# Design review: a nanobody against a putative phage protein from Lauvirus lau218

Target sequence: MTKTILKSNVVSFLENQKNNFTLNFFKKNGERRSIFANFNTPYLSIGSLANPHIIVNSIIDDGIRSVNVNTIDTFSIGNTAYRVI

Starting nanobody (VHH) sequence: QVQLQESGGGLVQPGGSLRLSCAASGSIADINLMGWYRQTPGNQRELVATILSYGSTKYADSLKGRFTISRENAENTVYLQMNSLKPEDTAIYYCKYEDINDEPKPPVYWGQGTQVTVSS

The predicted pose of the binder on its target:
Amino acid sequence: MTKTILKSNVVSFLENQKNNFTLNFFKKNGERRSIFANFNTPYLSIGSLANPHIIVNSIIDDGIRSVNVNTIDTFSIGNTAYRVI
Amino acid sequence: QVQLQESGGGLVQPGGSLRLSCAASGSIADINLMGWYRQTPGNQRELVATILSYGSTKYADSLKGRFTISRENAENTVYLQMNSLKPEDTAIYYCKYEDINDEPKPPVYWGQGTQVTVSS
């Protein structure tokens, strides 16, 4: 099942989930990347108003990563996929 | 392509204080994690403290309250204020830099280490 979600709601939605999620986003070099991650990290979200970032615990990288929220195009939780509009 | 320059170590008596600094230069990511680790002979490096480029911190539980990490954003420099030093704090202190922007295996950079010796 694929649902849609407003970009402005992505962070609050993910933070309210206590599960792992898959994020699909674009890196600075333009390449699309997928990570499996959660919010089990001591660090708060950081970034500017123009380029907000979230800090996630990346399971596939075994470490924390920052992800530019504006570059997330899809994500999934369990069997539900979301497309960011 | 990141270089780390540590300073501030030395010999100090128990109960004394030291301030370590670590300046990062080169290709510095806007979002990065810097911190201090320490190592005694025959042991693995252990966490002392870390700080994100925008100020969020983490400390080893046993050191909280005695050590404070801080950051000067304009110069990419992190500091470790070490108070109430004890002989068991004697170690080589290493600065670590990690680019936490989205890369599968970002390079981790370590300084050369600065010796801290706490002895009467």

The site on this phage protein combines strands and loops. The target's strands supply Phe25, Lys27, Arg33, His53, Ile55 and Ile64 to Ser66, while its loops supply Lys28, Asp61 and a largely hydrophobic stretch from Pro42 to Leu49.

All structures and binding effects here are model predictions, and experiments might show otherwise. Numbering is sequential along each chain, without an antibody scheme. Each variant is built on the current lead, initially the starting nanobody, and its edits carry forward only if it takes over that role.

## CDR3 and the target's basic strands

The first variant puts phenylalanine in place of Ile100 and glycine in place of Pro104, both in the binder's CDR3. The starting design has no reliable placement on the target, so neither old residue has assignable contacts. Predicted binding with these edits worsens. The variant has no dependable pose either, leaving no contacts to explain the result.

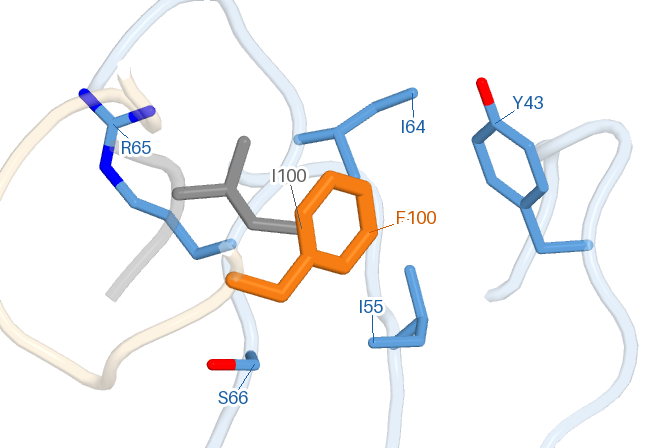
Phenylalanine in place of Ile100 near target Tyr43, Ile64 and Arg65, with the old side chain gray, the new one orange and target residues blue. Each close-up shows one of several predicted models, with close polar atoms joined by dashes; a bond that most other predictions lack is treated as absent in the text.

Next come threonine in place of Asn101 and glutamate in place of Asp102, again with no earlier contacts to go on. The pair is expected to strengthen the complex greatly, and this variant becomes the current lead. A defined pose appears, with the backbones of both new residues hydrogen-bonded to the backbone of target Ser66. Binder Glu102 also rests against target Phe25 and Lys27, hydrogen-bonds to the Lys28 backbone, and bonds through its own backbone to Arg33. The longer acid may reach further into this basic patch while threonine favors an extended backbone, but their contributions are not separated.

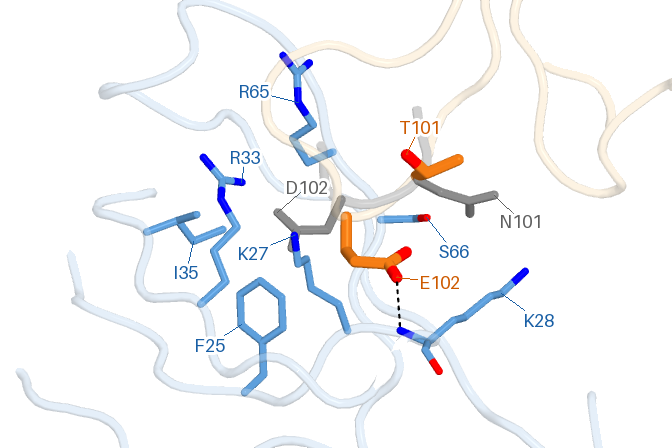
Threonine in place of Asn101 and glutamate in place of Asp102, with target Phe25, Lys27, Lys28, Arg33 and Ser66.

Methionine in place of Pro104 alters a binder residue that lies against target Arg33 and hydrogen-bonds through its backbone to Arg65. Carrying this edit, the binder is predicted to be severely impaired relative to the current lead. It can no longer be placed reliably, possibly because the proline ring holds CDR3 in shape.

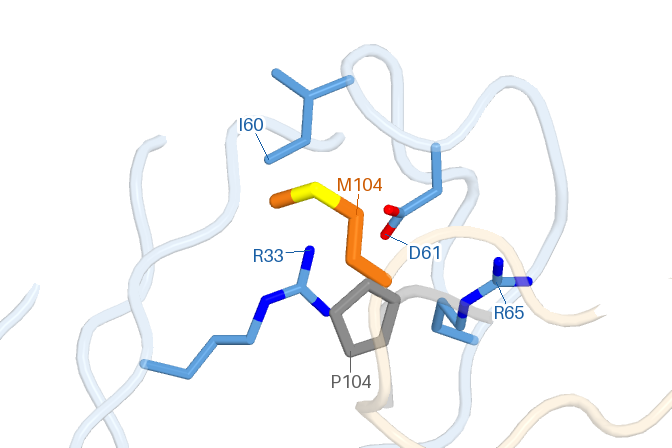
Methionine in place of Pro104, with target Arg33, Asp61 and Arg65.

Serine in place of Thr101 removes a methyl group from a residue whose backbone pairs with target Ser66. In the model, this variant performs far worse than the current lead. The serine only grazes target Arg65 and Ser66, and backbone pairing with Ser66 passes from binder residues 101 and 102 to Ile100. Threonine's branched side chain may therefore keep the loop in register.

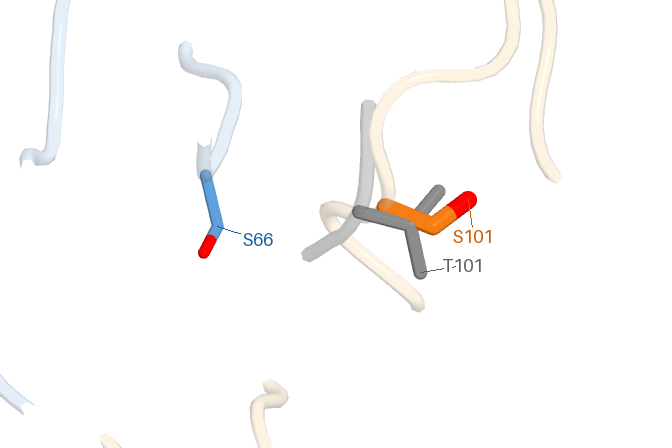
Serine in place of Thr101, with target Ser66.

Another variant combines phenylalanine in place of Leu33, in CDR1, with tryptophan in place of Glu102. The leucine touches target Tyr43, and the glutamate engages target Phe25, Lys27, Lys28, Arg33 and Ser66. Together the edits produce much looser predicted binding than the current lead. No trustworthy pose remains, and either enlargement could be responsible.

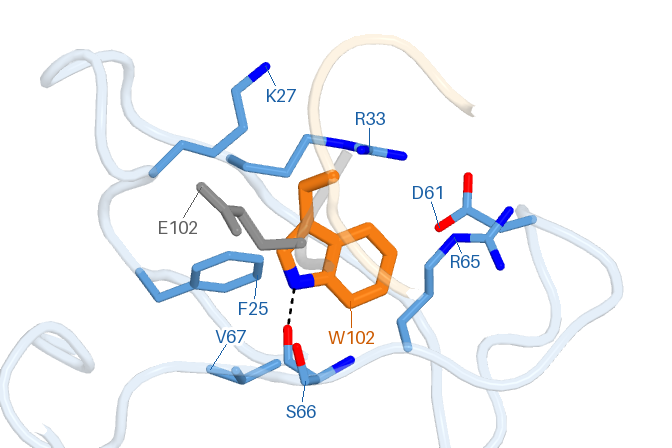
Tryptophan in place of Glu102 in the paired variant, with target Phe25, Lys27, Arg33 and Ser66.

Tryptophan in place of Glu102 is then made alone, at the same spot against target Phe25 and Lys27. The computed call is far worse. The pose is again unresolved, so this edit suffices without the CDR1 change. A bulky, neutral ring probably cannot stand in for a flexible acid among lysines and arginines.

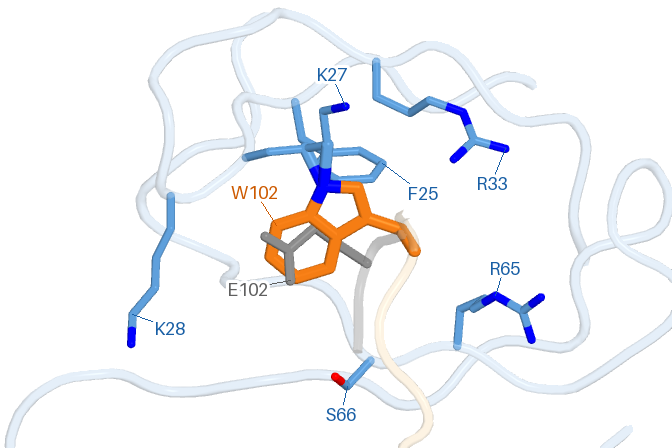
Tryptophan in place of Glu102, with target Phe25, Lys27, Lys28 and Arg33.

Tyrosine in place of Asp30 comes with glycine in place of Pro104. The CDR1 aspartate has no lasting target contact, while the proline meets target Arg33 and Arg65. Modelled binding with the pair worsens. Tyr30 finds no steady partner, and Gly104 keeps the backbone bond to target Arg65 but gives up the Arg33 packing. Binder Ile100 also loses its backbone hydrogen bond to target Ser66. A more flexible CDR3 is a plausible cause, though the glycine is not tested alone.

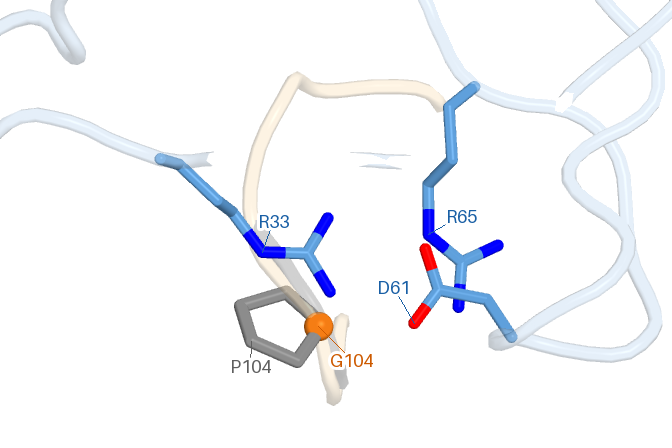
Glycine in place of Pro104, with target Arg33, Asp61 and Arg65.

## The hydrophobic loop and the Lys27 patch

Phenylalanine in place of Tyr54 removes the hydroxyl from a CDR2 ring that sits against target Ile46 and Leu49. The edit is expected to strengthen the complex, and the variant becomes the current lead, retaining Thr101 and Glu102. The new ring touches the same residues, so contacts alone do not explain the gain. Phenylalanine may simply be cheaper to bury against aliphatic side chains, having no hydroxyl to pull away from water.

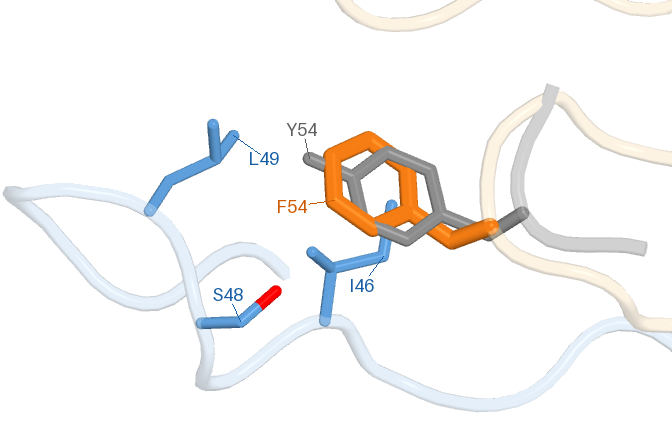
Phenylalanine in place of Tyr54, with target Ile46, Ser48 and Leu49.

Valine in place of Glu103 changes a CDR3 residue that lies along target Lys27, forms a salt bridge with it, and bonds through its backbone to Arg65. With valine, the binder is heavily impaired in predicted binding relative to the current lead. Val103 touches target Arg65 and bonds through its backbone to Arg33, but the salt bridge is gone and the pose shifts. Binder Leu52 and Phe54 gain contact with target Ile55, while binder Ile31 leaves target Ile46 and Leu49, and Phe54 also leaves Leu49. The charge pair probably helps orient the whole nanobody.

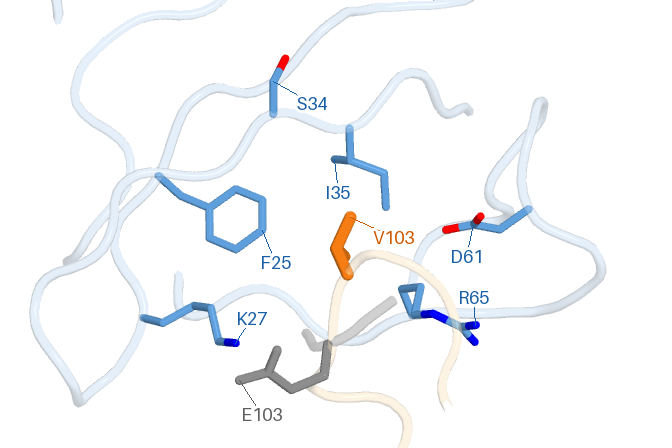
Valine in place of Glu103, with target Phe25, Lys27 and Arg65.

Tryptophan in place of Glu103 replaces the same partner of target Lys27. This variant is predicted to perform far worse than the current lead. The ring spreads over target residues including Phe25, Lys27, Arg33 and Arg65, and binder Thr101 and Glu102 gain polar contacts with target Lys28. However, the Lys27 salt bridge disappears, Thr101 loses its pairing with target Ser66, and Glu102 leaves target Phe25. Broad packing apparently cannot make up for the lost acid and disturbed register.

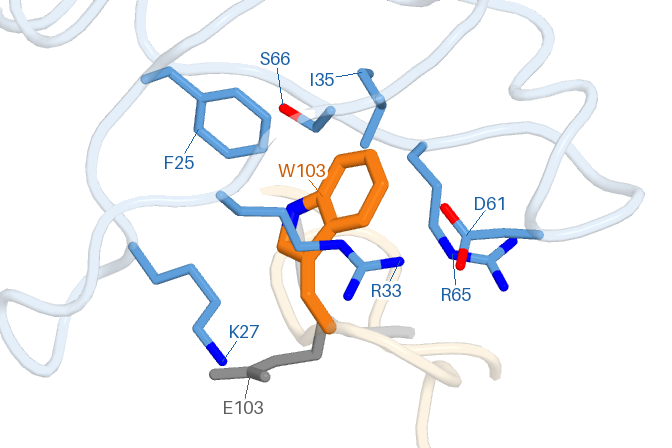
Tryptophan in place of Glu103, with target Phe25, Lys27, Arg33 and Arg65.

The next variant has tryptophan in place of Phe54, which touches target Ile46 and Leu49, and glutamate in place of Pro104, which meets target Arg33 and Arg65. These edits produce looser computed binding than the current lead. Trp54 keeps target Ile46, trades Leu49 for Leu44 and Ile55, and hydrogen-bonds to the Leu44 backbone. Glu104 retains the proline's contacts and adds salt bridges to target Lys27 and Arg33. Losing proline's rigidity or the Leu49 contact may outweigh these additions.

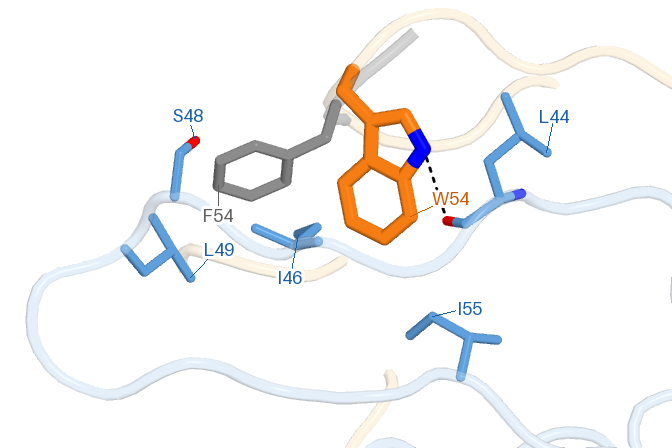
Tryptophan in place of Phe54, with target Leu44, Ile46, Leu49 and Ile55.

## The Ser66 strand and the surface around Tyr43

Aspartate in place of Thr101 and aspartate in place of Glu102 change the residues that pair with the target's Ser66 backbone, with Glu102 also reaching Phe25, Lys27, Lys28 and Arg33. The predicted verdict is far worse. Asp101 forms a salt bridge with target Lys28, the Asp102 backbone bonds to target Arg65, and the Ser66 pairing passes to binder Ile100. Binder Ile31 and Phe54 both lose target Ile46. A slip in CDR3 seems to carry across to the hydrophobic loop, though neither edit is isolated.

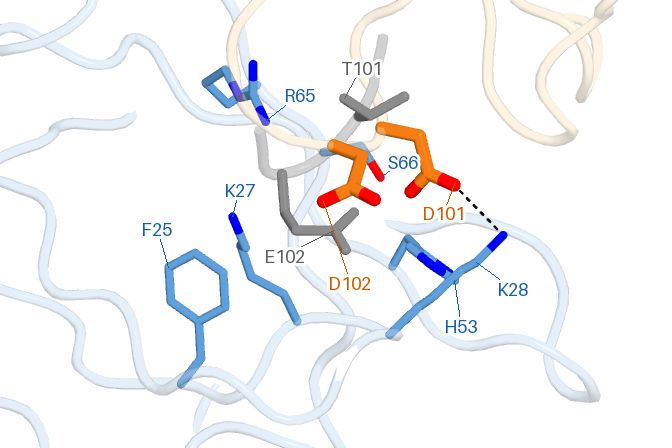
Aspartates in place of Thr101 and Glu102, with target Phe25, Lys28, Arg65 and Ser66.

Asparagine in place of Ser56 is combined with serine in place of Thr101. The CDR2 serine contacts target Tyr43 and hydrogen-bonds to the Leu44 backbone, while the threonine pairs with target Ser66. Predicted binding with these edits worsens sharply. Asn56 merely brushes target Ile46, the Ser101 backbone bonds to target Arg65, and binder Ile31 and Phe54 lose target Leu49. Serine at 101 is already damaging alone, so the asparagine's share is unclear.

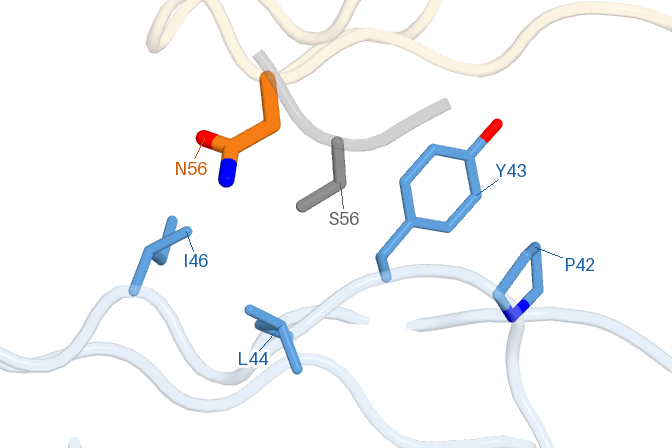
Asparagine in place of Ser56, with target Pro42, Tyr43, Leu44 and Ile46.

Glutamate in place of Thr101 puts a charge on that backbone partner of target Ser66. It is expected to weaken the complex greatly. Glu101 and binder Asp30 form salt bridges with target Lys28, but the Glu101 backbone bonds to Arg65 instead of Ser66. Binder Ile31 and Phe54 again come away from target Leu49. Serine, aspartate and glutamate all lack threonine's beta branch, suggesting that shape matters more here than matching charge.

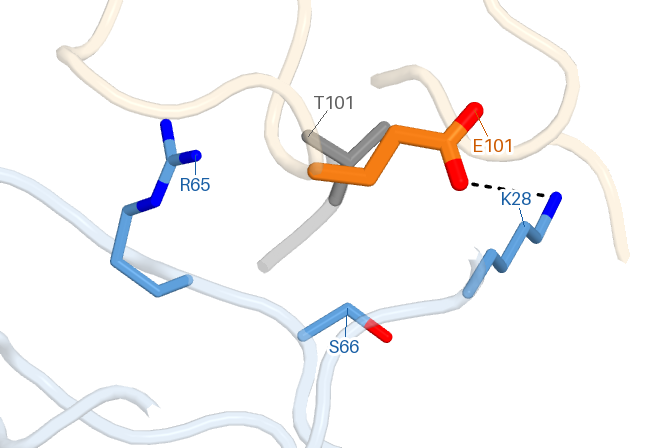
Glutamate in place of Thr101, with target Lys28, Arg65 and Ser66.

Arginine in place of Glu98 accompanies serine in place of Thr101. The glutamate only skims target Arg65, and the threonine pairs with target Ser66. The variant performs far worse than the current lead in the model, and has no reliable pose. Added positive charge near a basic surface could contribute, but the serine may be explanation enough.

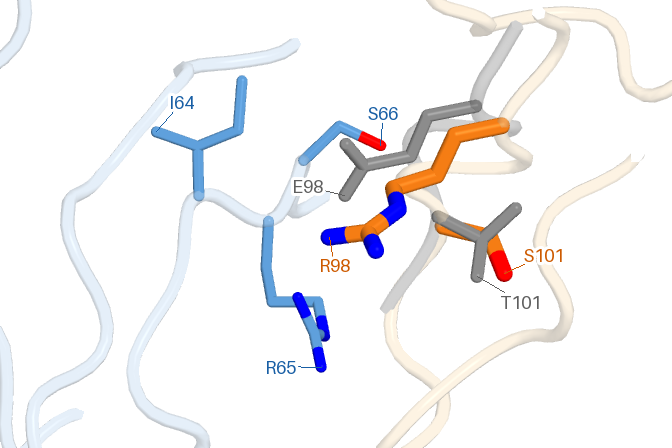
Arginine in place of Glu98 and serine in place of Thr101, with target Ile64, Arg65 and Ser66.

Alanine in place of Leu33 and leucine in place of Phe54 shrink binder side chains, the first lying against target Tyr43 and the second against Ile46 and Leu49. The edits produce much looser predicted binding than the current lead. Ala33 makes no persistent contact, and Leu54 keeps only target Ile46. Binder Ile31 loses target Ile46 and Leu49, and binder Ser56 loses Tyr43. The smaller pair probably leaves this hydrophobic surface underfilled.

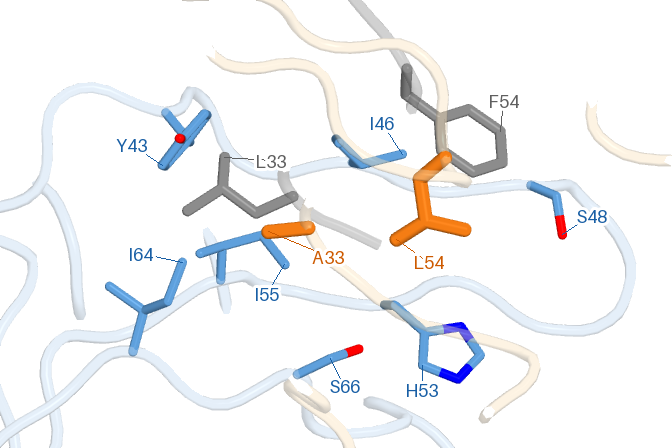
Alanine in place of Leu33 and leucine in place of Phe54, with target Tyr43, Ile46 and Ile55.

## The whole interface

The best design carries phenylalanine in place of Tyr54, threonine in place of Asn101 and glutamate in place of Asp102. It is predicted to bind far better than the starting nanobody, with a confidently modelled interface.

Final sequence: QVQLQESGGGLVQPGGSLRLSCAASGSIADINLMGWYRQTPGNQRELVATILSFGSTKYADSLKGRFTISRENAENTVYLQMNSLKPEDTAIYYCKYEDITEEPKPPVYWGQGTQVTVSS

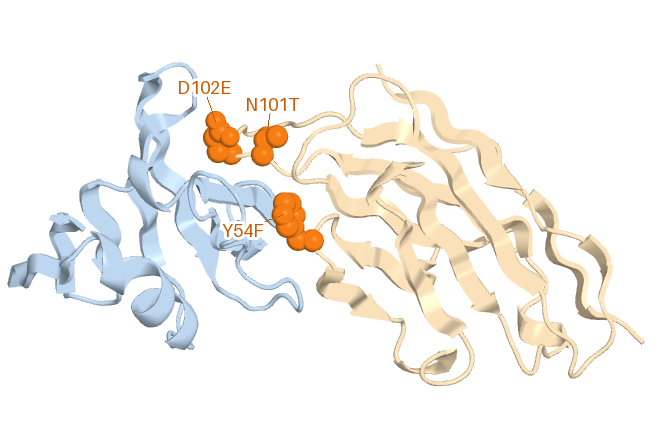
The final complex, with the target pale blue, the binder pale orange and side chains that differ from the start as orange spheres.

The predictions favor a CDR3 held in register against target Ser66. That means threonine at binder position 101, glutamate at 102 against target Phe25 and Lys27, and glutamate at 103 for the Lys27 salt bridge. Rigid proline suits position 104, and binder Ile100 and Pro106 add packing against target Arg65.

On the target's hydrophobic loop, the predictions favor phenylalanine at binder position 54, which joins binder Ile31 in covering target Ile46 and Leu49. Binder Leu33, Leu52, Ser56 and Lys58 surround target Tyr43, and binder Thr50 hydrogen-bonds to it, though none of these Tyr43 partners is tested alone.

The predictions argue against serine or an acid at 101, tryptophan at 102, hydrophobic replacements at 103, replacing Pro104, and shrinking positions 33 and 54 together. Extra salt bridges and broader packing do not rescue modelled binding in variants that lose the Ser66 register or the contact with target Leu49.